The target is an HTH iclR-type domain-containing protein from Sphingopyxis, possibly just one domain of it: MFDPDREKPSADYLLRAMAIMKSMDAGANLISEISYATALPVTTVIRTAAILADDRIIKATLVGSDVELSFIRRGLPLQP

The starting binder is a nanobody of 118 residues: QVQLVETGGGLVQPGGSLKLSCAASGSDISRYLMGWYRQAPGKQRELVATMITDGIIFSEDSVKGRFTISRDNAKNTVYLQMNSLKPEDTAVYYCNADDTRYPGRDYWGQGTQVTVSS

Structure prediction before any mutation:
Amino acid sequence: MFDPDREKPSADYLLRAMAIMKSMDAGANLISEISYATALPVTTVIRTAAILADDRIIKATLVGSDVELSFIRRGLPLQP
Amino acid sequence: QVQLVETGGGLVQPGGSLKLSCAASGSDISRYLMGWYRQAPGKQRELVATMITDGIIFSEDSVKGRFTISRDNAKNTVYLQMNSLKPEDTAVYYCNADDTRYPGRDYWGQGTQVTVSS
Repeated sequence: MFDPDREKPSADYLLRAMAIMKSMDAGANLISEISYATALPVTTVIRTAAILADDRIIKATLVGSDVELSFIRRGLPLQP
Repeated sequence: QVQLVETGGGLVQPGGSLKLSCAASGSDISRYLMGWYRQAPGKQRELVATMITDGIIFSEDSVKGRFTISRDNAKNTVYLQMNSLKPEDTAVYYCNADDTRYPGRDYWGQGTQVTVSS
């Protein structure tokens, strides 16, 4: 039996996503800041963020040469 | 499942420019997290630039403002525009396609040599 957990975004993804979102709640919103706060490699943060963005949980914005992650608001858009 | 072929490397003088191409076959690049990495002799392979979503680019500090990743989905090709090249940019440059929902399922090209020397 092959190891199906290596081929699925599973418990490892969920733990990393929770750590990233917790750091964002605490004010670490740049990928570099998130990497430092979570102790995850930058590439791991980027990979997990790409999944979160594809699922429309977060969005990414360029800030200079770094990327800022923010939560996508649901149900109640911001008033102009 | 995707094959990647890098081209465009070569010898260039400091201050010069190169544009690398990564042609993909077997699958659409739009399903992958596309990125460029490099490895100098005796060093670890390091991230150079990646495209997180359309138009959103992350670049390593050492190449900020000098290197730009871009993508042409119609040609199934990713590019790395390299400007203001320095001798420390000398490395083999690799294209990577990361199937992010399946950790450890990413694909690499064979690499293309970039040499910056006077």

The site centres on a helical surface, where the target's greasy I46 and I51 lie among the charged R47 and D54. The nanobody's CDR3 loop covers R47 and I51, while CDR2 reaches I46 and the strand residues A60, T61, L62 and V67. Numbering is sequential along each chain, not an antibody scheme.

All structures and binding changes here are computed, with no measurement to confirm them. Each round swaps binder residues in the running best, initially the starting nanobody, and is compared with it.

Round 1. What does D98→E do in CDR3?

Result: It is predicted to impair binding and is dropped. D98 lies against the target's R47 and forms a salt bridge with it. Glutamate keeps the charge but adds a carbon, which may misplace it. The variant has no reliable pose, so that remains a guess.

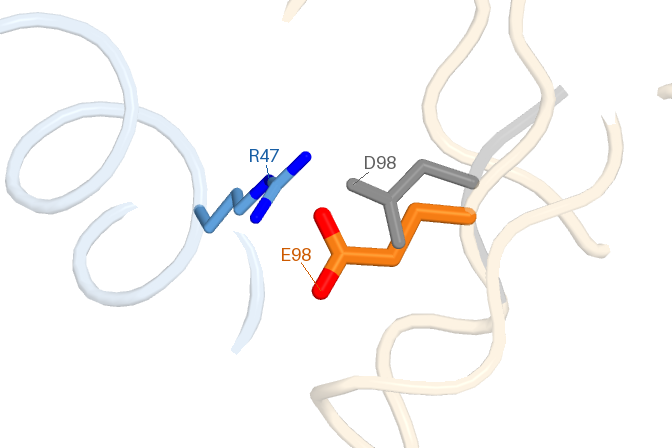
D98→E beside the target's R47, with the old side chain gray, the new one orange and target residues blue. Only one of the repeated predictions is pictured each time, with dashes for its possible hydrogen bonds; the text counts only contacts that most of the models share.

Round 2. How does Y102→I fare in the same loop?

Result: Predicted binding is about unchanged, and Y102 stays. The tyrosine only grazes the target's R6 and E7, and isoleucine only grazes D3. With so little contact, there seems little to lose or gain.

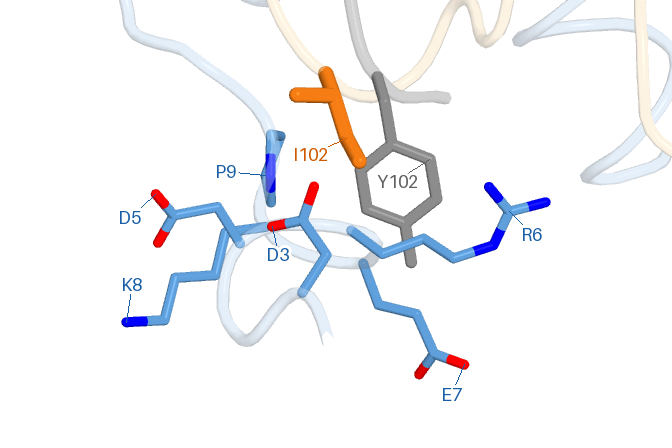
Y102→I near the target's D3 and residues D5 through P9.

Round 3. What about I52→Y in CDR2?

Result: The calculation disfavors it, so I52 remains. Isoleucine nestles against the target's I46 and V67, a natural hydrophobic match. A long, rigid tyrosine may not fit there, though the variant's placement is too uncertain to tell.

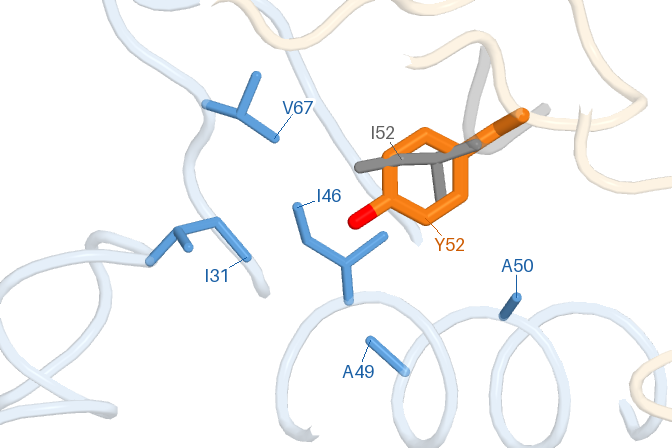
I52→Y with the target's I31, I46, A49, A50 and V67.

Round 4. What happens with D98→Y?

Result: This swap is predicted to improve binding greatly and gives a new running best. The salt bridge goes, but Y98 still lies against the target's R47. The binder's N96 gains a hydrogen bond to R47, and its T100 now touches A50. Aromatic rings can stack on arginine's flat, charged end, and burying one costs less than stripping water from an acid, which may explain the gain.

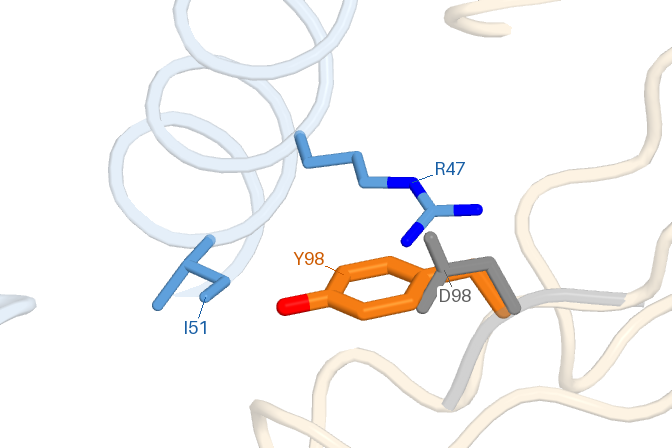
D98→Y with the target's R47 and I51.

Round 5. How does Y98→L compare?

Result: It is predicted to destabilize the complex, and Y98 is kept. Leucine also rests on the target's R47, but the binder's P103 loses I51. New contacts from the binder's Y37, T100 and Y102, to T43, D54 and Y13 respectively, do not compensate. Greasiness alone seems a poor substitute for the ring.

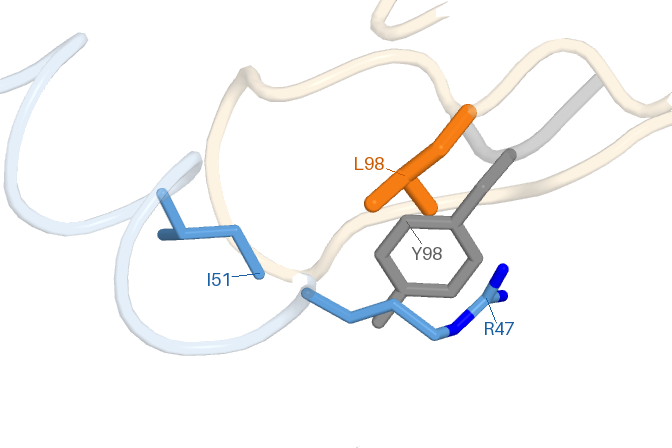
Y98→L with the target's R47 and I51.

Round 6. What follows from N96→G at the base of CDR3?

Result: The swap is disfavored by the calculation and set aside. N96 hydrogen-bonds to the target's R47, whereas glycine makes no lasting contact. The missing bond is a likely cause, and glycine may also loosen the loop.

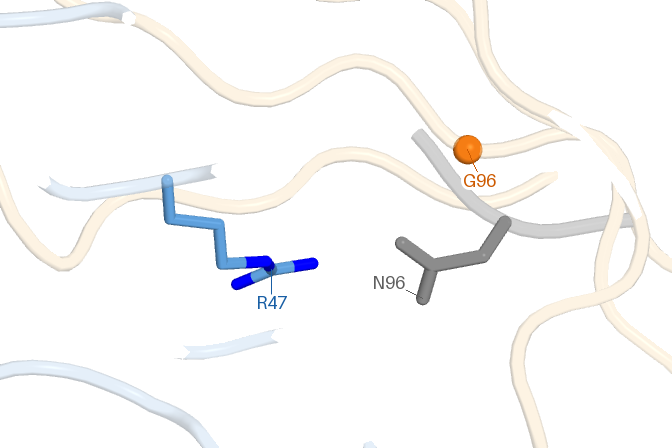
N96→G beside the target's R47.

Round 7. And Y98→S?

Result: Serine is predicted to impair binding severely, so tyrosine stays. S98 hydrogen-bonds to the target's R47 but gives up the packing against it. Both side chains carry a hydroxyl, which suggests that tyrosine's broad ring is the valuable part.

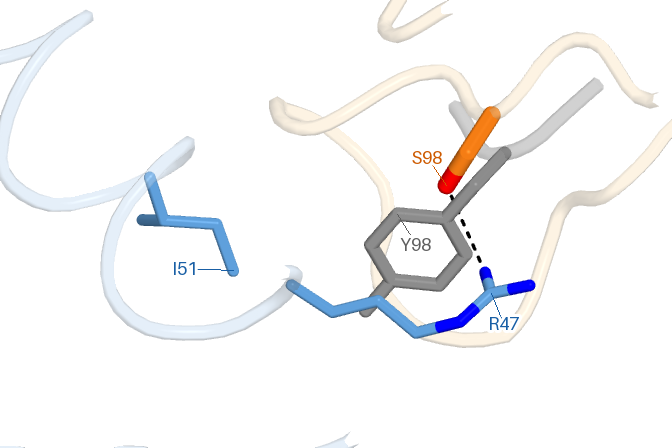
Y98→S with the target's R47 and I51.

Round 8. What do F58→I in CDR2 and Y98→W, Y102→L and R105→K in CDR3 do together?

Result: The set is predicted to destabilize the complex and is discarded. I58 keeps the target's I31, I46 and V67 but misses V42. W98 reaches I51 as well as R47, and L102 settles on Y13 and I51, where tyrosine had only skimmed D5. Position 105 makes no stable contact either way. Meanwhile, the binder's I52 loses V67, and T100 and P103 lose I51. The newcomers may crowd their neighbours off I51, but no single swap can be blamed.

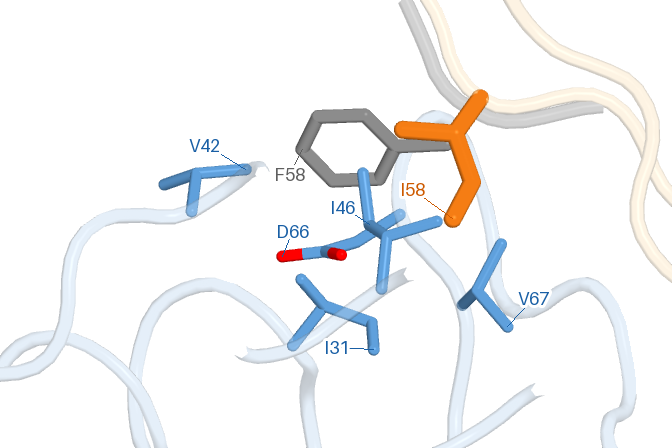
F58→I with the target's I31, V42, I46, D66 and V67.

Round 9. What comes of G104→F in CDR3?

Result: The calculation favors it, and F104 joins Y98 in the running best. Glycine has no persistent contact, while phenylalanine lies against the target's Y13 and I51. The binder's P103 gives up I51, but the ring plausibly covers this hydrophobic patch more fully.

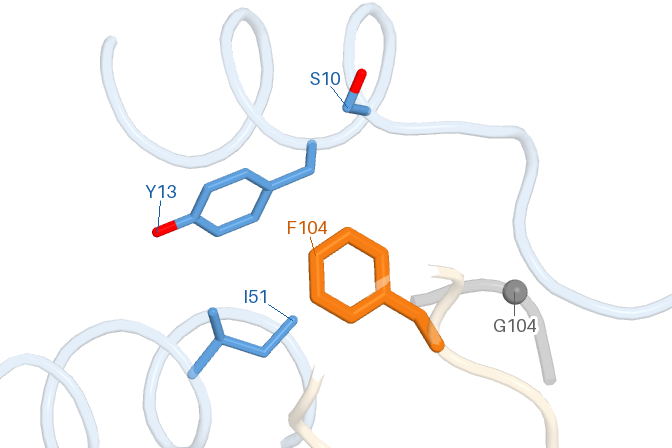
G104→F with the target's S10, Y13 and I51, the old binder laid onto the new pose.

Round 10. How does T100→L fare in CDR3?

Result: The calculation finds little difference, and T100 stays. Both residues sit on the target's A50 and I51. Leucine trades threonine's hydrogen bond to D54 for packing against it, and the binder's K64 loses a hydrogen bond to the backbone of S65. Added packing may roughly offset the lost bonds.

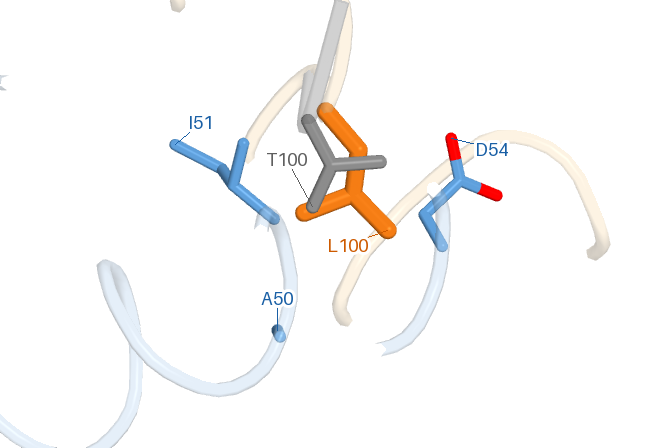
T100→L with the target's A50, I51 and D54.

Round 11. What does F58→Y do?

Result: Predicted binding holds about level, so F58 is retained. Either ring covers the target's I31, V42, I46 and V67, although the binder's L33 slips off I46 in the variant. The patch appears to accept the hydroxyl without rewarding it.

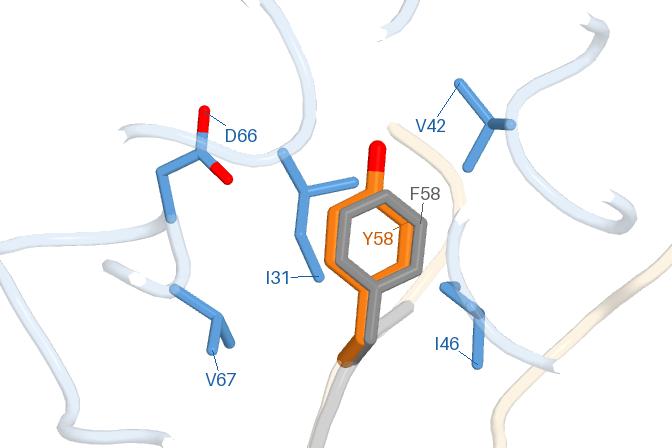
F58→Y with the target's I31, V42, I46, D66 and V67.

Round 12. What about F104→I?

Result: It is predicted to impair binding and is not kept. Phenylalanine's contacts with the target's Y13 and I51 vanish, and isoleucine finds no regular partner. The binder's P103 returns to I51 and Y102 meets E7, while L33 loses I46. Like glycine, isoleucine seems to lack the reach for this patch.

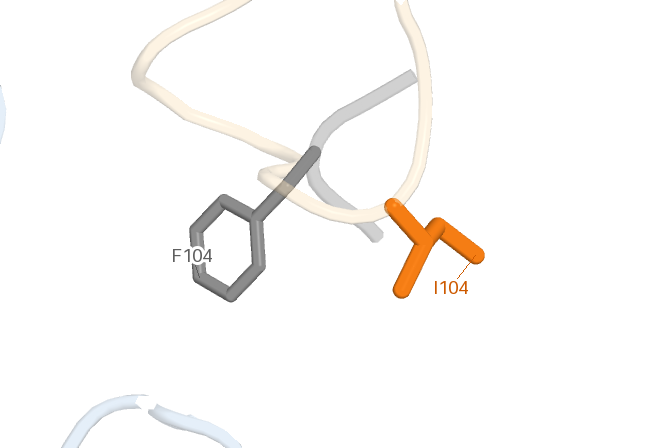
F104→I, the old binder laid onto the new pose, with no target residue close enough to draw.

Round 13. How does I56→V compare in CDR2?

Result: The modelled complex is about as stable as before, and I56 stays. The shorter valine keeps the target's A60 and V67 but lets go of T61 and L62, suggesting that those two contribute little.

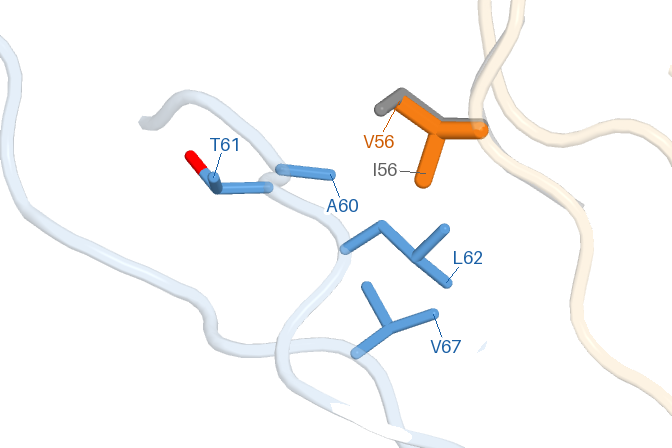
I56→V with the target's A60, T61, L62 and V67.

Round 14. What happens when I56→E, F58→R, Y98→W and T100→S are combined?

Result: The combination is strongly disfavored by the calculation and dropped. No trustworthy pose emerges, so the new contacts are unknown. Before, I56 and F58 covered the greasy surface around the target's V67, Y98 lay on R47 and I51, and T100 spanned A50, I51 and D54. Putting charges on that greasy surface is a plausible cause, but the swaps cannot be separated.

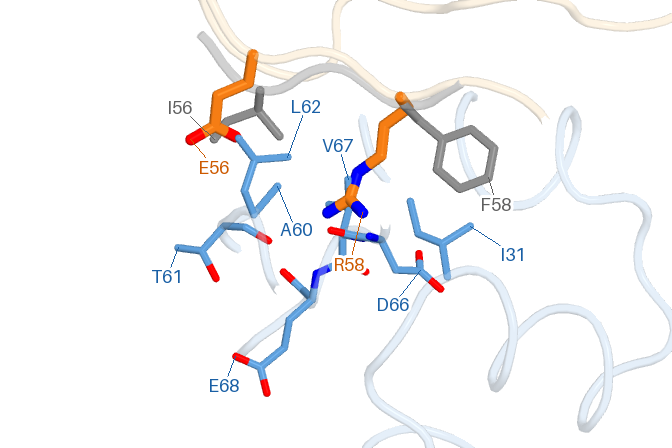
F58→R and I56→E near the target's I31, A60 through L62 and D66 through E68, the variant laid onto the earlier design's pose.

Round 15. How does Y98→L fare with F104 present?

Result: It is predicted to destabilize the complex sharply, more than in round 5, and Y98 remains. Tyrosine now touches both R47 and I51 on the target, while leucine reaches only R47. The binder's T100 gains packing on D54, and L33 loses I46. With the ring serving I51 too, removing it may cost more.

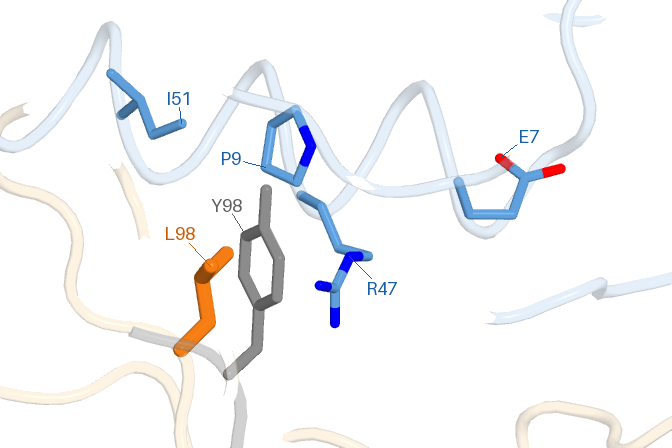
Y98→L with the target's E7, P9, R47 and I51.

Round 16. What do R31→H in CDR1, I57→M in CDR2, F58→Y and T100→L do together?

Result: They are predicted to improve binding, and all four enter the running best. H31 brushes the target's D54, where arginine had no dependable contact. M57, like isoleucine, only skims L62 and V67. Y58 keeps phenylalanine's partners, and L100 again trades the hydrogen bond to D54 for packing. Those last two swaps were neutral alone and the others hardly reach the target, so the contacts do not explain the gain.

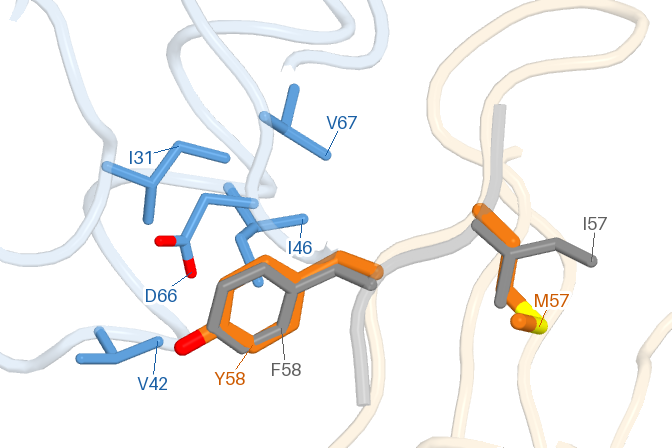
F58→Y and I57→M with the target's I31, V42, I46, D66 and V67.

Round 17. What follows from L100→G, Y102→W, P103→G and F104→Y in CDR3?

Result: The set is predicted to impair binding heavily and is discarded. G100 merely grazes the target's I51, where leucine covered A50, I51 and D54. Y102 had come to lie along E7 through S10, and W102 shifts to R6 through K8. G103 loses proline's light touch on E7, and Y104 loses phenylalanine's hold on P9, Y13 and I51. The binder's D106 stops packing on R47, though R101 gains a salt bridge to D55. The glycines may slacken the loop, but no swap is isolated.

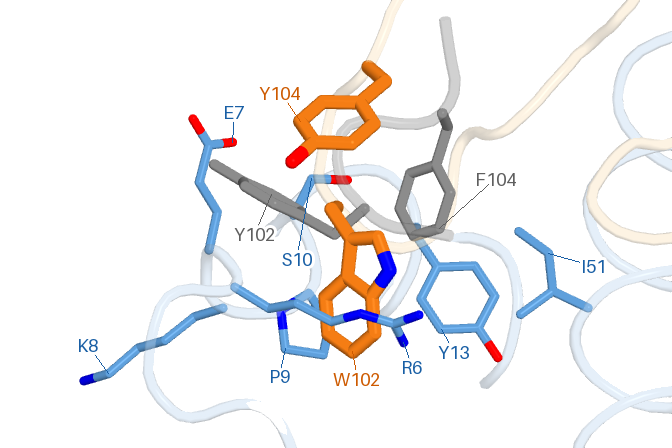
Y102→W and F104→Y with the target's R6 through S10, Y13 and I51.

The best design overall comes from round 16 and carries R31→H, I57→M, F58→Y, D98→Y, T100→L and G104→F. It is predicted to bind far better than the start, with a confidently modelled interface.

Its sequence is: QVQLVETGGGLVQPGGSLKLSCAASGSDISHYLMGWYRQAPGKQRELVATMITDGIMYSEDSVKGRFTISRDNAKNTVYLQMNSLKPEDTAVYYCNAYDLRYPFRDYWGQGTQVTVSS

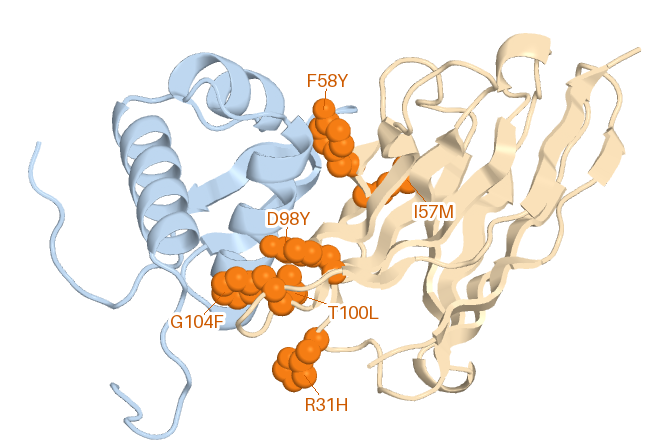
The final complex, with the target pale blue, the binder pale orange and the side chains that differ from the start as orange spheres.

What does this target want from a binder? The predictions favor aromatic rings in CDR3: tyrosine at 98 against the target's R47 and I51, and phenylalanine at 104 against P9, Y13 and I51. Around R47 they favor keeping the hydrogen bond from the binder's N96, and the final model also has a salt bridge from its D106. Position 100 takes threonine or leucine over the target's A50, I51 and D54, while the binder's Y102 lies along the loop from E7 to S10.

In CDR2, the predictions favor hydrophobic cover around the target's I46 and V67, with isoleucine at 52, isoleucine or valine at 56, and phenylalanine or tyrosine at 58.

They disfavor acids, serine or leucine at 98, glycine at 96, glycine or isoleucine at 104, and tyrosine at 52. Charges at 56 and 58 and glycines at 100 and 103 also look unwise, though these were tried only alongside other swaps.